Mutating a minibinder against an Oceanospirillales MpsC family protein

A tyrosine flanked by leucine, alanine and glycine sat on the helical face of the target, a Na-translocating system protein of the MpsC family from Oceanospirillales (the sequence may be one domain of it). A 73-residue minibinder was modeled against this face. All structures here were computed, so every effect on binding is a prediction and none is a measurement.

Target sequence: MSSIGEFKQELIKDYNVINNKVFGIGAVRQRVEIHDEKLVIIAENKRVPSLSYLKAIDNHTGELANHYLVQGLKKELLDVLTTKYNFDVNAIFKDYDVKAELSCTVIILKKHVHEYLMS

Starting binder: DEDLDRLFSVIRRLLDAMEKRINGGWKLSAANRRTLSTLLRLLDYVEDDDDDEGADEVDFLRERAEEIFRRAA

Computed backbone of the complex, before any changes:
């Protein structure tokens, strides 16, 4: 298993790859916080131009598209967490503040994060 | 159903606009190319969530988006 610092750096890399793949825009200034069984990722993300365009055509359709993209991101993140890191994931939450251009992702594991990293 | 049909209709309108630019001899902007990539991802996630409903439309739209992407490369 890797050190905590190495784990955080690798998770940020994986998160950014997924975020860019799903939304076409990379994130900047990502930070990972560890709090018992919780992983918190705060990132600066520019607004997604394709979603803005869809919402301008039809706001309801744009929101539906956003829903599918977020669900897809969660699915891809879950796959990485389980296959690469061997984590038992309880839940993933994700939200985005348009004005601040900040995203927050909270990953709840079934055990303390340190238990996974020290085995 | 009605939500998916509306989503497909909006995607078709976007593809129509991009195709019109390419047919007119214009290149797609970097932003438009990223939009195509996002649309391809969106279609994959829609198909994964709904195995039976809209599968033919997803396949049609995906193939069309991929063709536009290739022509824009």
């Amino acid at each position: 298993m890797s050190s905590i610092g190495e784990f955080k750096q690798e998770l940020i890399k994986d998160y950014n790859v997924i975020n860019n793949k799903v939304f076409g825009i990379g994130a900047v200034r990502q930070r990972v916080e560890i709090h018992d069984e919780k992983l918190v990722i705060i990132a600066e993300n520019k607004r997604v131009p394709s979603l803005s365009y869809l919402k301008a055509i039809d706001n309801h359709t744009g929101e539906l598209a956003n829903h599918y993209l977020v669900q897809g991101l969660k699915k891809e993140l879950l796959d990485v967490l389980t296959t690469k890191y061997n984590f038992d994931v309880n839940a993933i939450f994700k939200d985005y503040d348009v004005k601040a251009e900040l995203s927050c992702t909270v990953i709840i594991l079934k055990k303390h994060v340190h238990e996974y990293l020290m085995s | 159903d009605e939500d998916l049909d509306r989503l497909f209709s909006v995607i078709r309108r976007l593809l129509d606009a991009m195709e019109k630019r390419i047919n007119g001899g214009w290149k797609l902007s970097a932003a438009n190319r990223r939009t195509l990539s996002t649309l391809l991802r969106l279609l994959d996630y829609v198909e994964d969530d709904d195995d039976d409903e809209g599968a033919d439309e997803v396949d049609f739209l995906r193939e069309r988006a991929e063709e536009i992407f290739r022509r824009a490369a």

That tyrosine, the target's Tyr68, touched both of the binder's contacting helices. From helix 1, Leu7, Val10 and Leu14 lay along a strip running from the target's Tyr68 to Tyr53. From helix 2, Leu42 and Tyr45 covered the area around the target's Leu69. Each step was made on the best design so far, the current lead, and compared with it. Mutations always refer to the binder.

Step 1. R34K was predicted to leave binding about the same. Arg34, in helix 2, only grazed the target's Gly24, and lysine did likewise. The swap kept a long, positive side chain at the edge of the interface, so little changed chemically. The starting design remained the current lead.

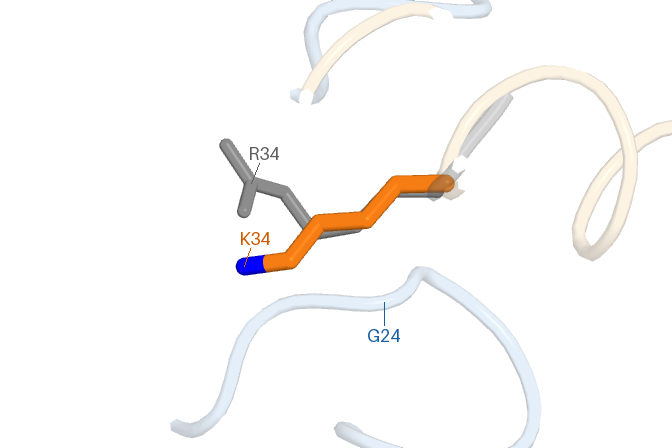
R34K near the target's Gly24, with the old side chain in gray, the new one in orange and target residues in blue. These views use one predicted model apiece and draw its polar contacts as dashes; the description keeps to bonds found in a majority of the models.

Step 2. L42Q was predicted to impair binding severely. Leu42, in helix 2, had nestled against the target's Ala65, Tyr68 and Leu69, whereas the glutamine variant could not be placed reliably on the target. A polar amide probably suited this hydrophobic patch poorly, since burying it costs hydrogen bonds to water. Leucine stayed.

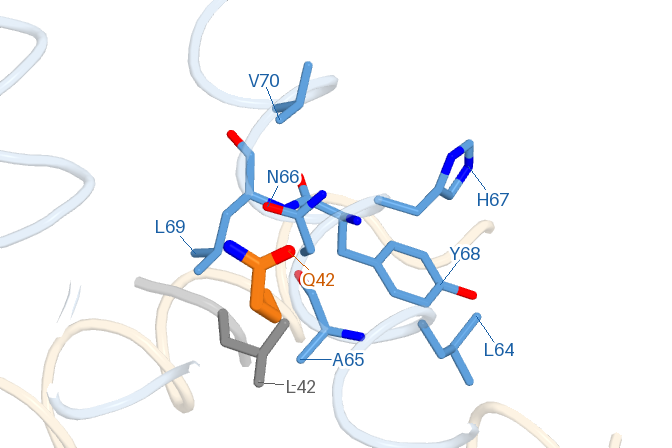
L42Q laid onto the earlier pose, with target residues including Ala65, Tyr68 and Leu69.

Step 3. With Y45W, predicted binding was greatly impaired. Tyr45, in helix 2, had rested on the target's Val22, Tyr68, Leu69 and Gly72 and formed a hydrogen bond with Glu76. The variant had no dependable binding mode. Tryptophan is also aromatic, but it is bulkier and lacks the hydroxyl, so it may have matched neither the space nor the polar partner. It was discarded.

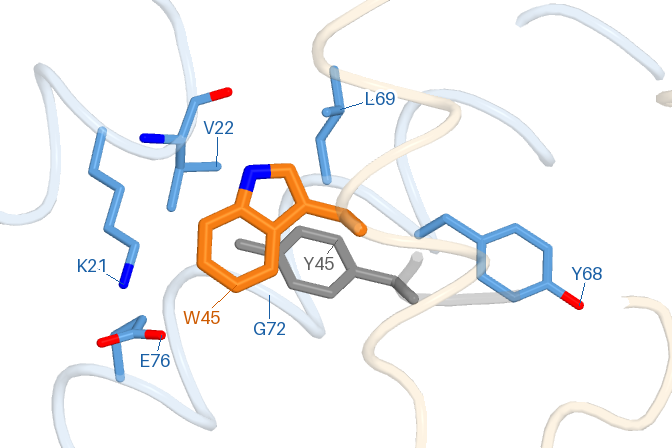
Y45W among the target's Val22, Tyr68, Leu69, Gly72 and Glu76.

Step 4. D48I was predicted to improve binding. Asp48, in helix 2, had formed a salt bridge with the target's Lys75, while isoleucine made no lasting contact. Elsewhere, Thr38 and the backbone of Thr35 gained hydrogen bonds to the target's Ser50, and some packing by Leu14, Thr35 and Leu42 was lost. The salt bridge was evidently dispensable, though the local contacts did not explain the gain. This variant became the current lead.

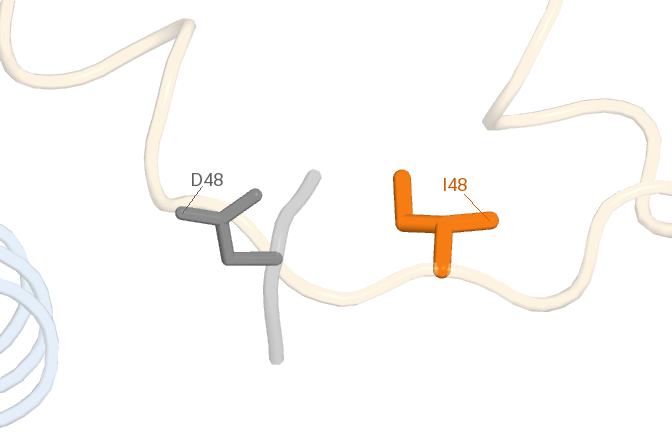
D48I with the old binder laid onto the new pose and no target residue close enough to be drawn.

Step 5. T35A brought a large predicted impairment. Thr35, in helix 2, had leaned on the target's Tyr53, with its backbone hydrogen-bonded to Ser50. Alanine touched both residues but lost that bond, and several other contacts shifted. A lone methyl group may have filled the space too poorly to hold this end of the helix in position. Threonine was retained.

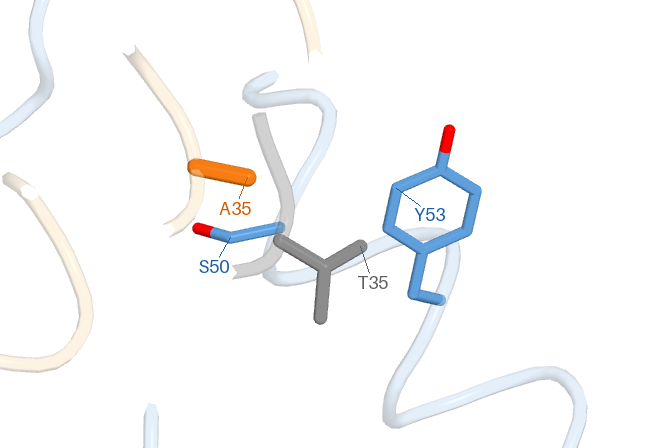
T35A beside the target's Ser50 and Tyr53.

Step 6. Together, L42G and Y45I were predicted to impair binding sharply. Leu42 had contacted the target's Ala65 and Tyr68, and Tyr45 had reached Val22, Gly72 and Glu76. Without them, the model settled on no convincing complex. Glycine removes the side chain and tends to destabilize helices, while isoleucine offers neither ring nor hydroxyl. The blame could not be divided, and neither mutation was kept.

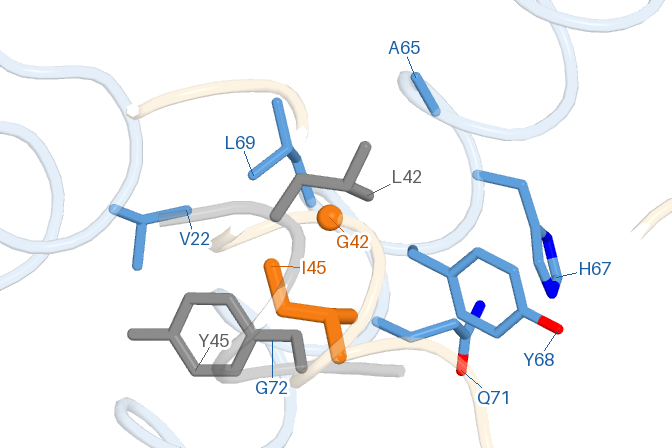
L42G and Y45I laid onto the earlier pose, with target residues including Val22, Ala65, Tyr68 and Gly72.

Step 7. The pair L7M and L39I was predicted to improve binding. In the current lead, Leu7 of helix 1 had touched only the target's Leu64; methionine also reached Thr61 and Tyr68. Position 39, in helix 2, made no consistent target contact with either side chain, and the backbone bond from Thr35 to the target's Ser50 disappeared. Methionine's flexible length plausibly fitted the surface better, but its effect was not isolated. Both mutations were carried forward.

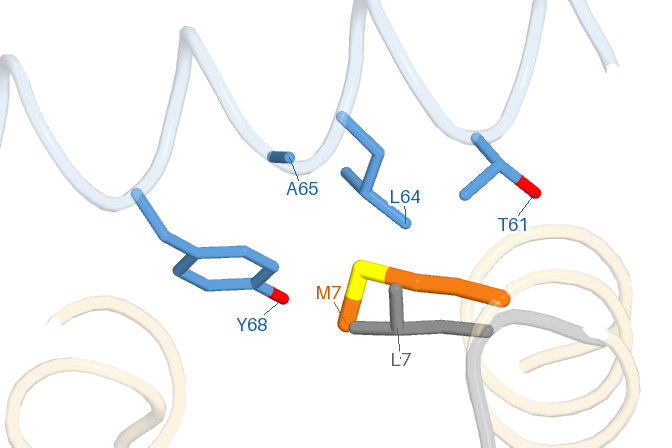
L7M against the target's Thr61, Leu64, Ala65 and Tyr68.

Step 8. V10E made little difference to predicted binding. Val10, in helix 1, had sat against the target's Asp58 and Thr61. Glutamate kept these contacts, although it brought a negative charge close to Asp58. Its methylene groups may have stood in for valine while the carboxylate stayed exposed to water. The current lead was unchanged.

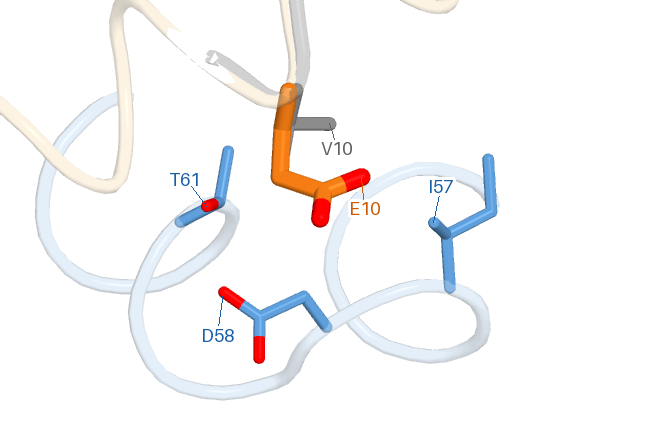
V10E near the target's Ile57, Asp58 and Thr61.

Step 9. V10A was predicted to impair binding heavily. Alanine gave up valine's contacts with the target's Asp58 and Thr61 and touched Ile57 instead. New packing by Met7, Leu14 and Tyr45 did not compensate. Since glutamate had been tolerated, position 10 seemed to need sufficient size more than a purely hydrophobic side chain. Valine stayed.

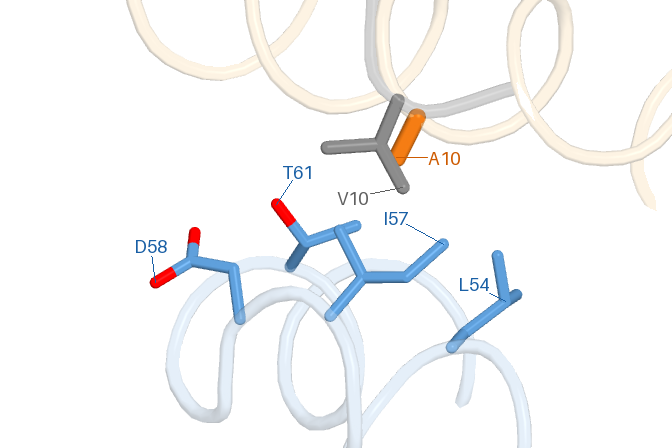
V10A with the target's Leu54, Ile57, Asp58 and Thr61.

Step 10. For Y45L, the prediction was impaired binding. Leucine packed against the target's Tyr68, Leu69 and Gly72, but it lost tyrosine's contact with Val22 and the hydrogen bond to Glu76. The binder's Met7 also left Tyr68. Hydrophobic bulk apparently replaced only part of what tyrosine supplied, and the mutation was dropped.

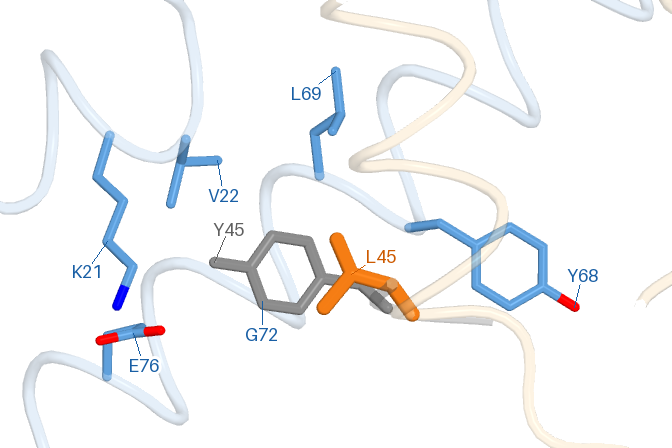
Y45L among the target's Val22, Tyr68, Leu69, Gly72 and Glu76.

Step 11. M7T was predicted to impair binding. Threonine still touched the target's Thr61 and Leu64 but, unlike methionine, fell short of Tyr68. It is shorter, more polar and less favorable in a helix, and any of these could have mattered. The result fitted a preference for a long nonpolar side chain here, and Met7 remained.

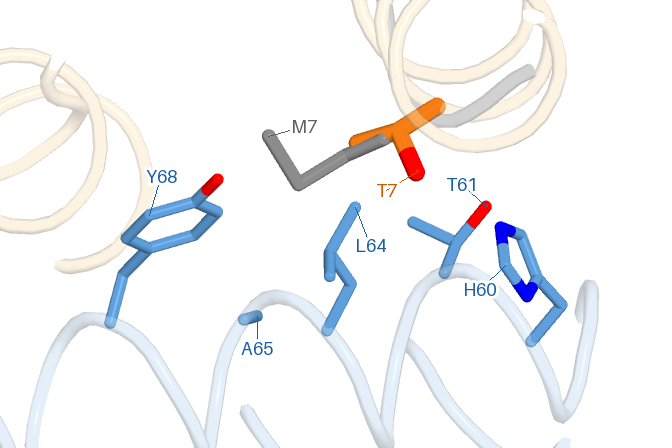
M7T beside the target's Thr61, Leu64, Ala65 and Tyr68.

Step 12. R34D was predicted to improve binding. Arginine had merely brushed the target's Ser50, and aspartate came only into faint contact with Pro49 and Ser50, so direct contacts offered no explanation. Because lysine had changed little, reversing the charge or shortening the side chain may have been what counted. The variant took over as the current lead.

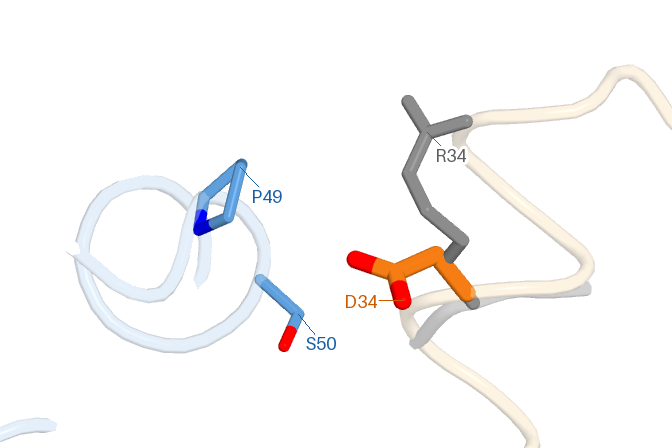
R34D near the target's Pro49 and Ser50.

Step 13. Combining N23D, I48Y, D49F and D50N improved predicted binding. None of these positions had held a steady target contact in the current lead, and Asp23, in helix 1, still had none. At the end of helix 2, Tyr48 now lay against the target's Lys75, and Phe49 covered Tyr68, Gln71 and Gly72. In the following loop, Asn50 both touched the target's Tyr68 and hydrogen-bonded to it. The enlarged interface was a likely cause, though individual contributions were not separated. All four mutations entered the current lead.

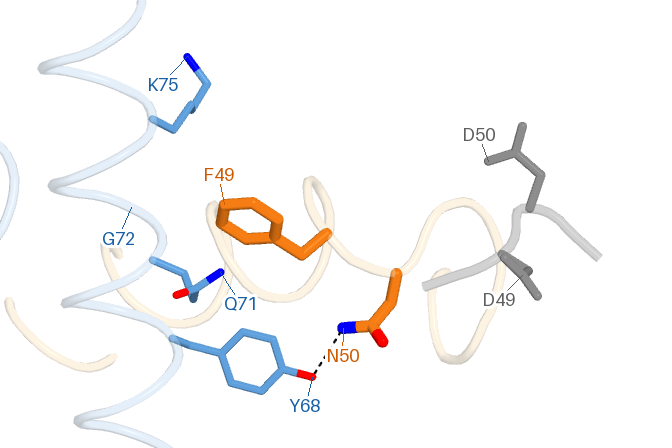
D49F and D50N, with the old binder laid onto the new pose, beside the target's Tyr68, Gln71, Gly72 and Lys75.

Step 14. Binding was predicted to be impaired by F49H. Histidine kept phenylalanine's contacts with the target's Tyr68 and Gln71 but missed Gly72. Glycine leaves a helix surface open for a flat ring to lie on, and the smaller, more polar imidazole probably covered it less well. Phe49 was kept, now with evidence of its own value.

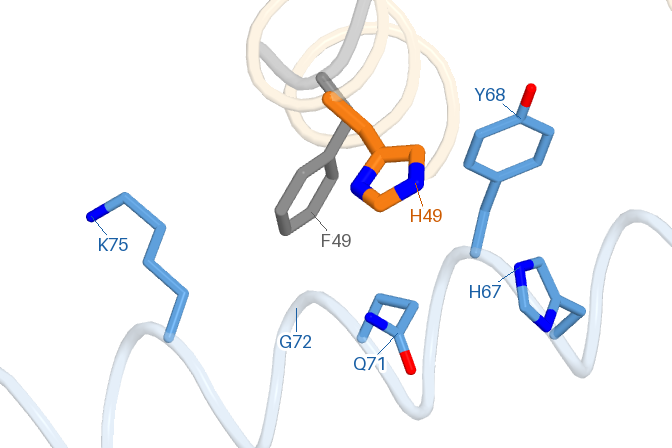
F49H with target residues including Tyr68, Gln71 and Gly72.

Step 15. T35V left predicted binding essentially level. Valine preserved threonine's contact with the target's Tyr53 and also touched Ser50. The two side chains share a branched shape, but valine has no hydroxyl. Read alongside the alanine result, this suggested that shape mattered more than polarity at position 35. The current lead kept threonine.

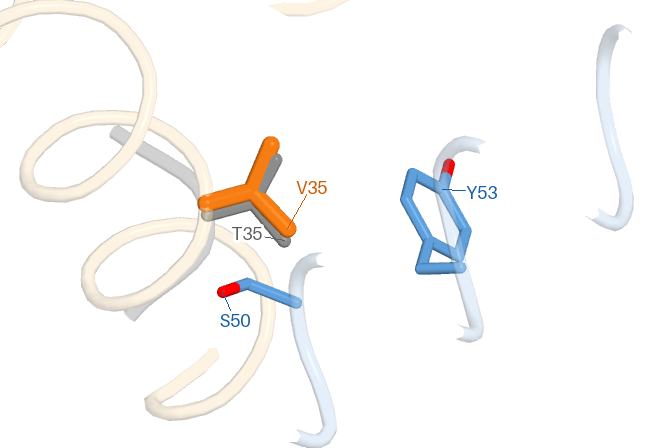
T35V beside the target's Ser50 and Tyr53.

Step 16. Y45K was predicted to impair binding. Lysine replaced the hydrogen bond to the target's Glu76 with a salt bridge and touched Tyr68 and Gly72, but lost Val22 and Leu69. Leucine had offered packing without the polar bond, and lysine offered a polar bond with different, probably poorer packing. Tyrosine seemed to succeed by providing both, and it stayed.

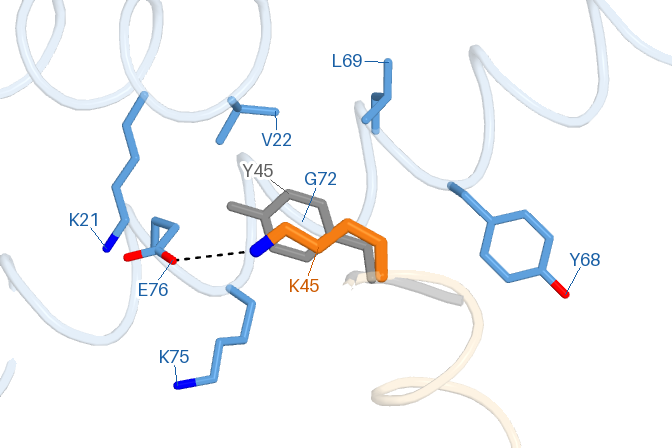
Y45K among the target's Val22, Tyr68, Leu69, Gly72 and Glu76.

Step 17. M7F, V10L, R41Y and F49L together were predicted to impair binding drastically. Met7 had spanned the target's Thr61, Leu64, Ala65 and Tyr68, with Val10 beside Asp58 and Thr61. Arg41, in helix 2, had hydrogen-bonded to the backbone of the target's Lys21, and Phe49 had covered Gly72 and its neighbors. The variant yielded no trustworthy arrangement with the target. Crowding along helix 1 or lost helix 2 contacts could have been responsible, but no single mutation could be blamed. All were set aside.

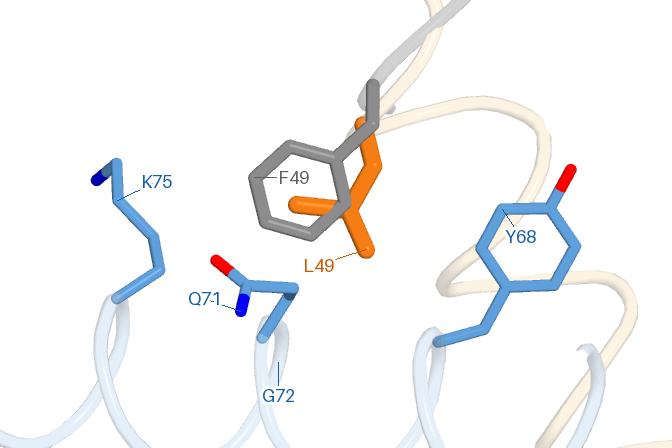
F49L with the target's Tyr68, Gln71, Gly72 and Lys75.

The best design overall was the one from step 13, which differed from the start by L7M, N23D, R34D, L39I, D48Y, D49F and D50N. It was predicted to bind far better than the starting design, and its interface was modeled with confidence.

Final binder: DEDLDRMFSVIRRLLDAMEKRIDGGWKLSAANRDTLSTILRLLDYVEYFNDDEGADEVDFLRERAEEIFRRAA

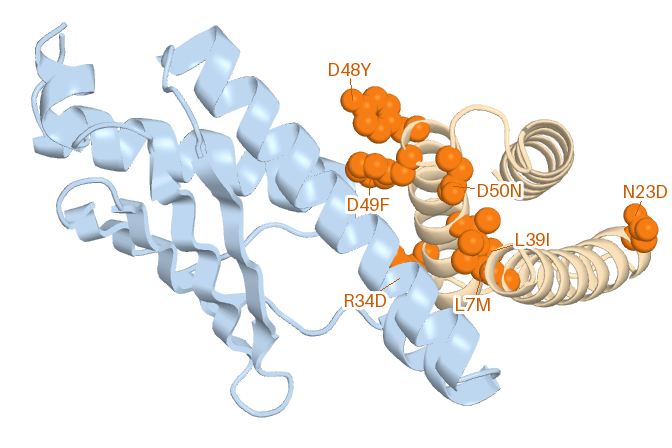
The final complex, with the target in pale blue, the binder in pale orange and side chains that differ from the start as orange spheres.

For this target, the predictions favored surrounding Tyr68 and its neighbors with well-fitted, mostly nonpolar side chains. On the binder, that meant leucine at 42, a long side chain such as methionine at 7, and phenylalanine at 49. Position 45 did best with tyrosine, which combined packing with a hydrogen bond to the target's Glu76. Positions 10 and 35 needed more bulk than alanine but tolerated changes in polarity. At the margins, aspartate was preferred at 34, while Tyr48 and Asn50 extended the interface as part of a favorable group.

The predictions argued against shrinking the binder's residues 7, 10 or 35, putting a polar group at 42 or 49, and replacing Tyr45, even with a larger ring. They also gave no reason to trade packing for a salt bridge, since the one to the target's Lys75 was dispensable and the one to Glu76 did not make up for the lost tyrosine.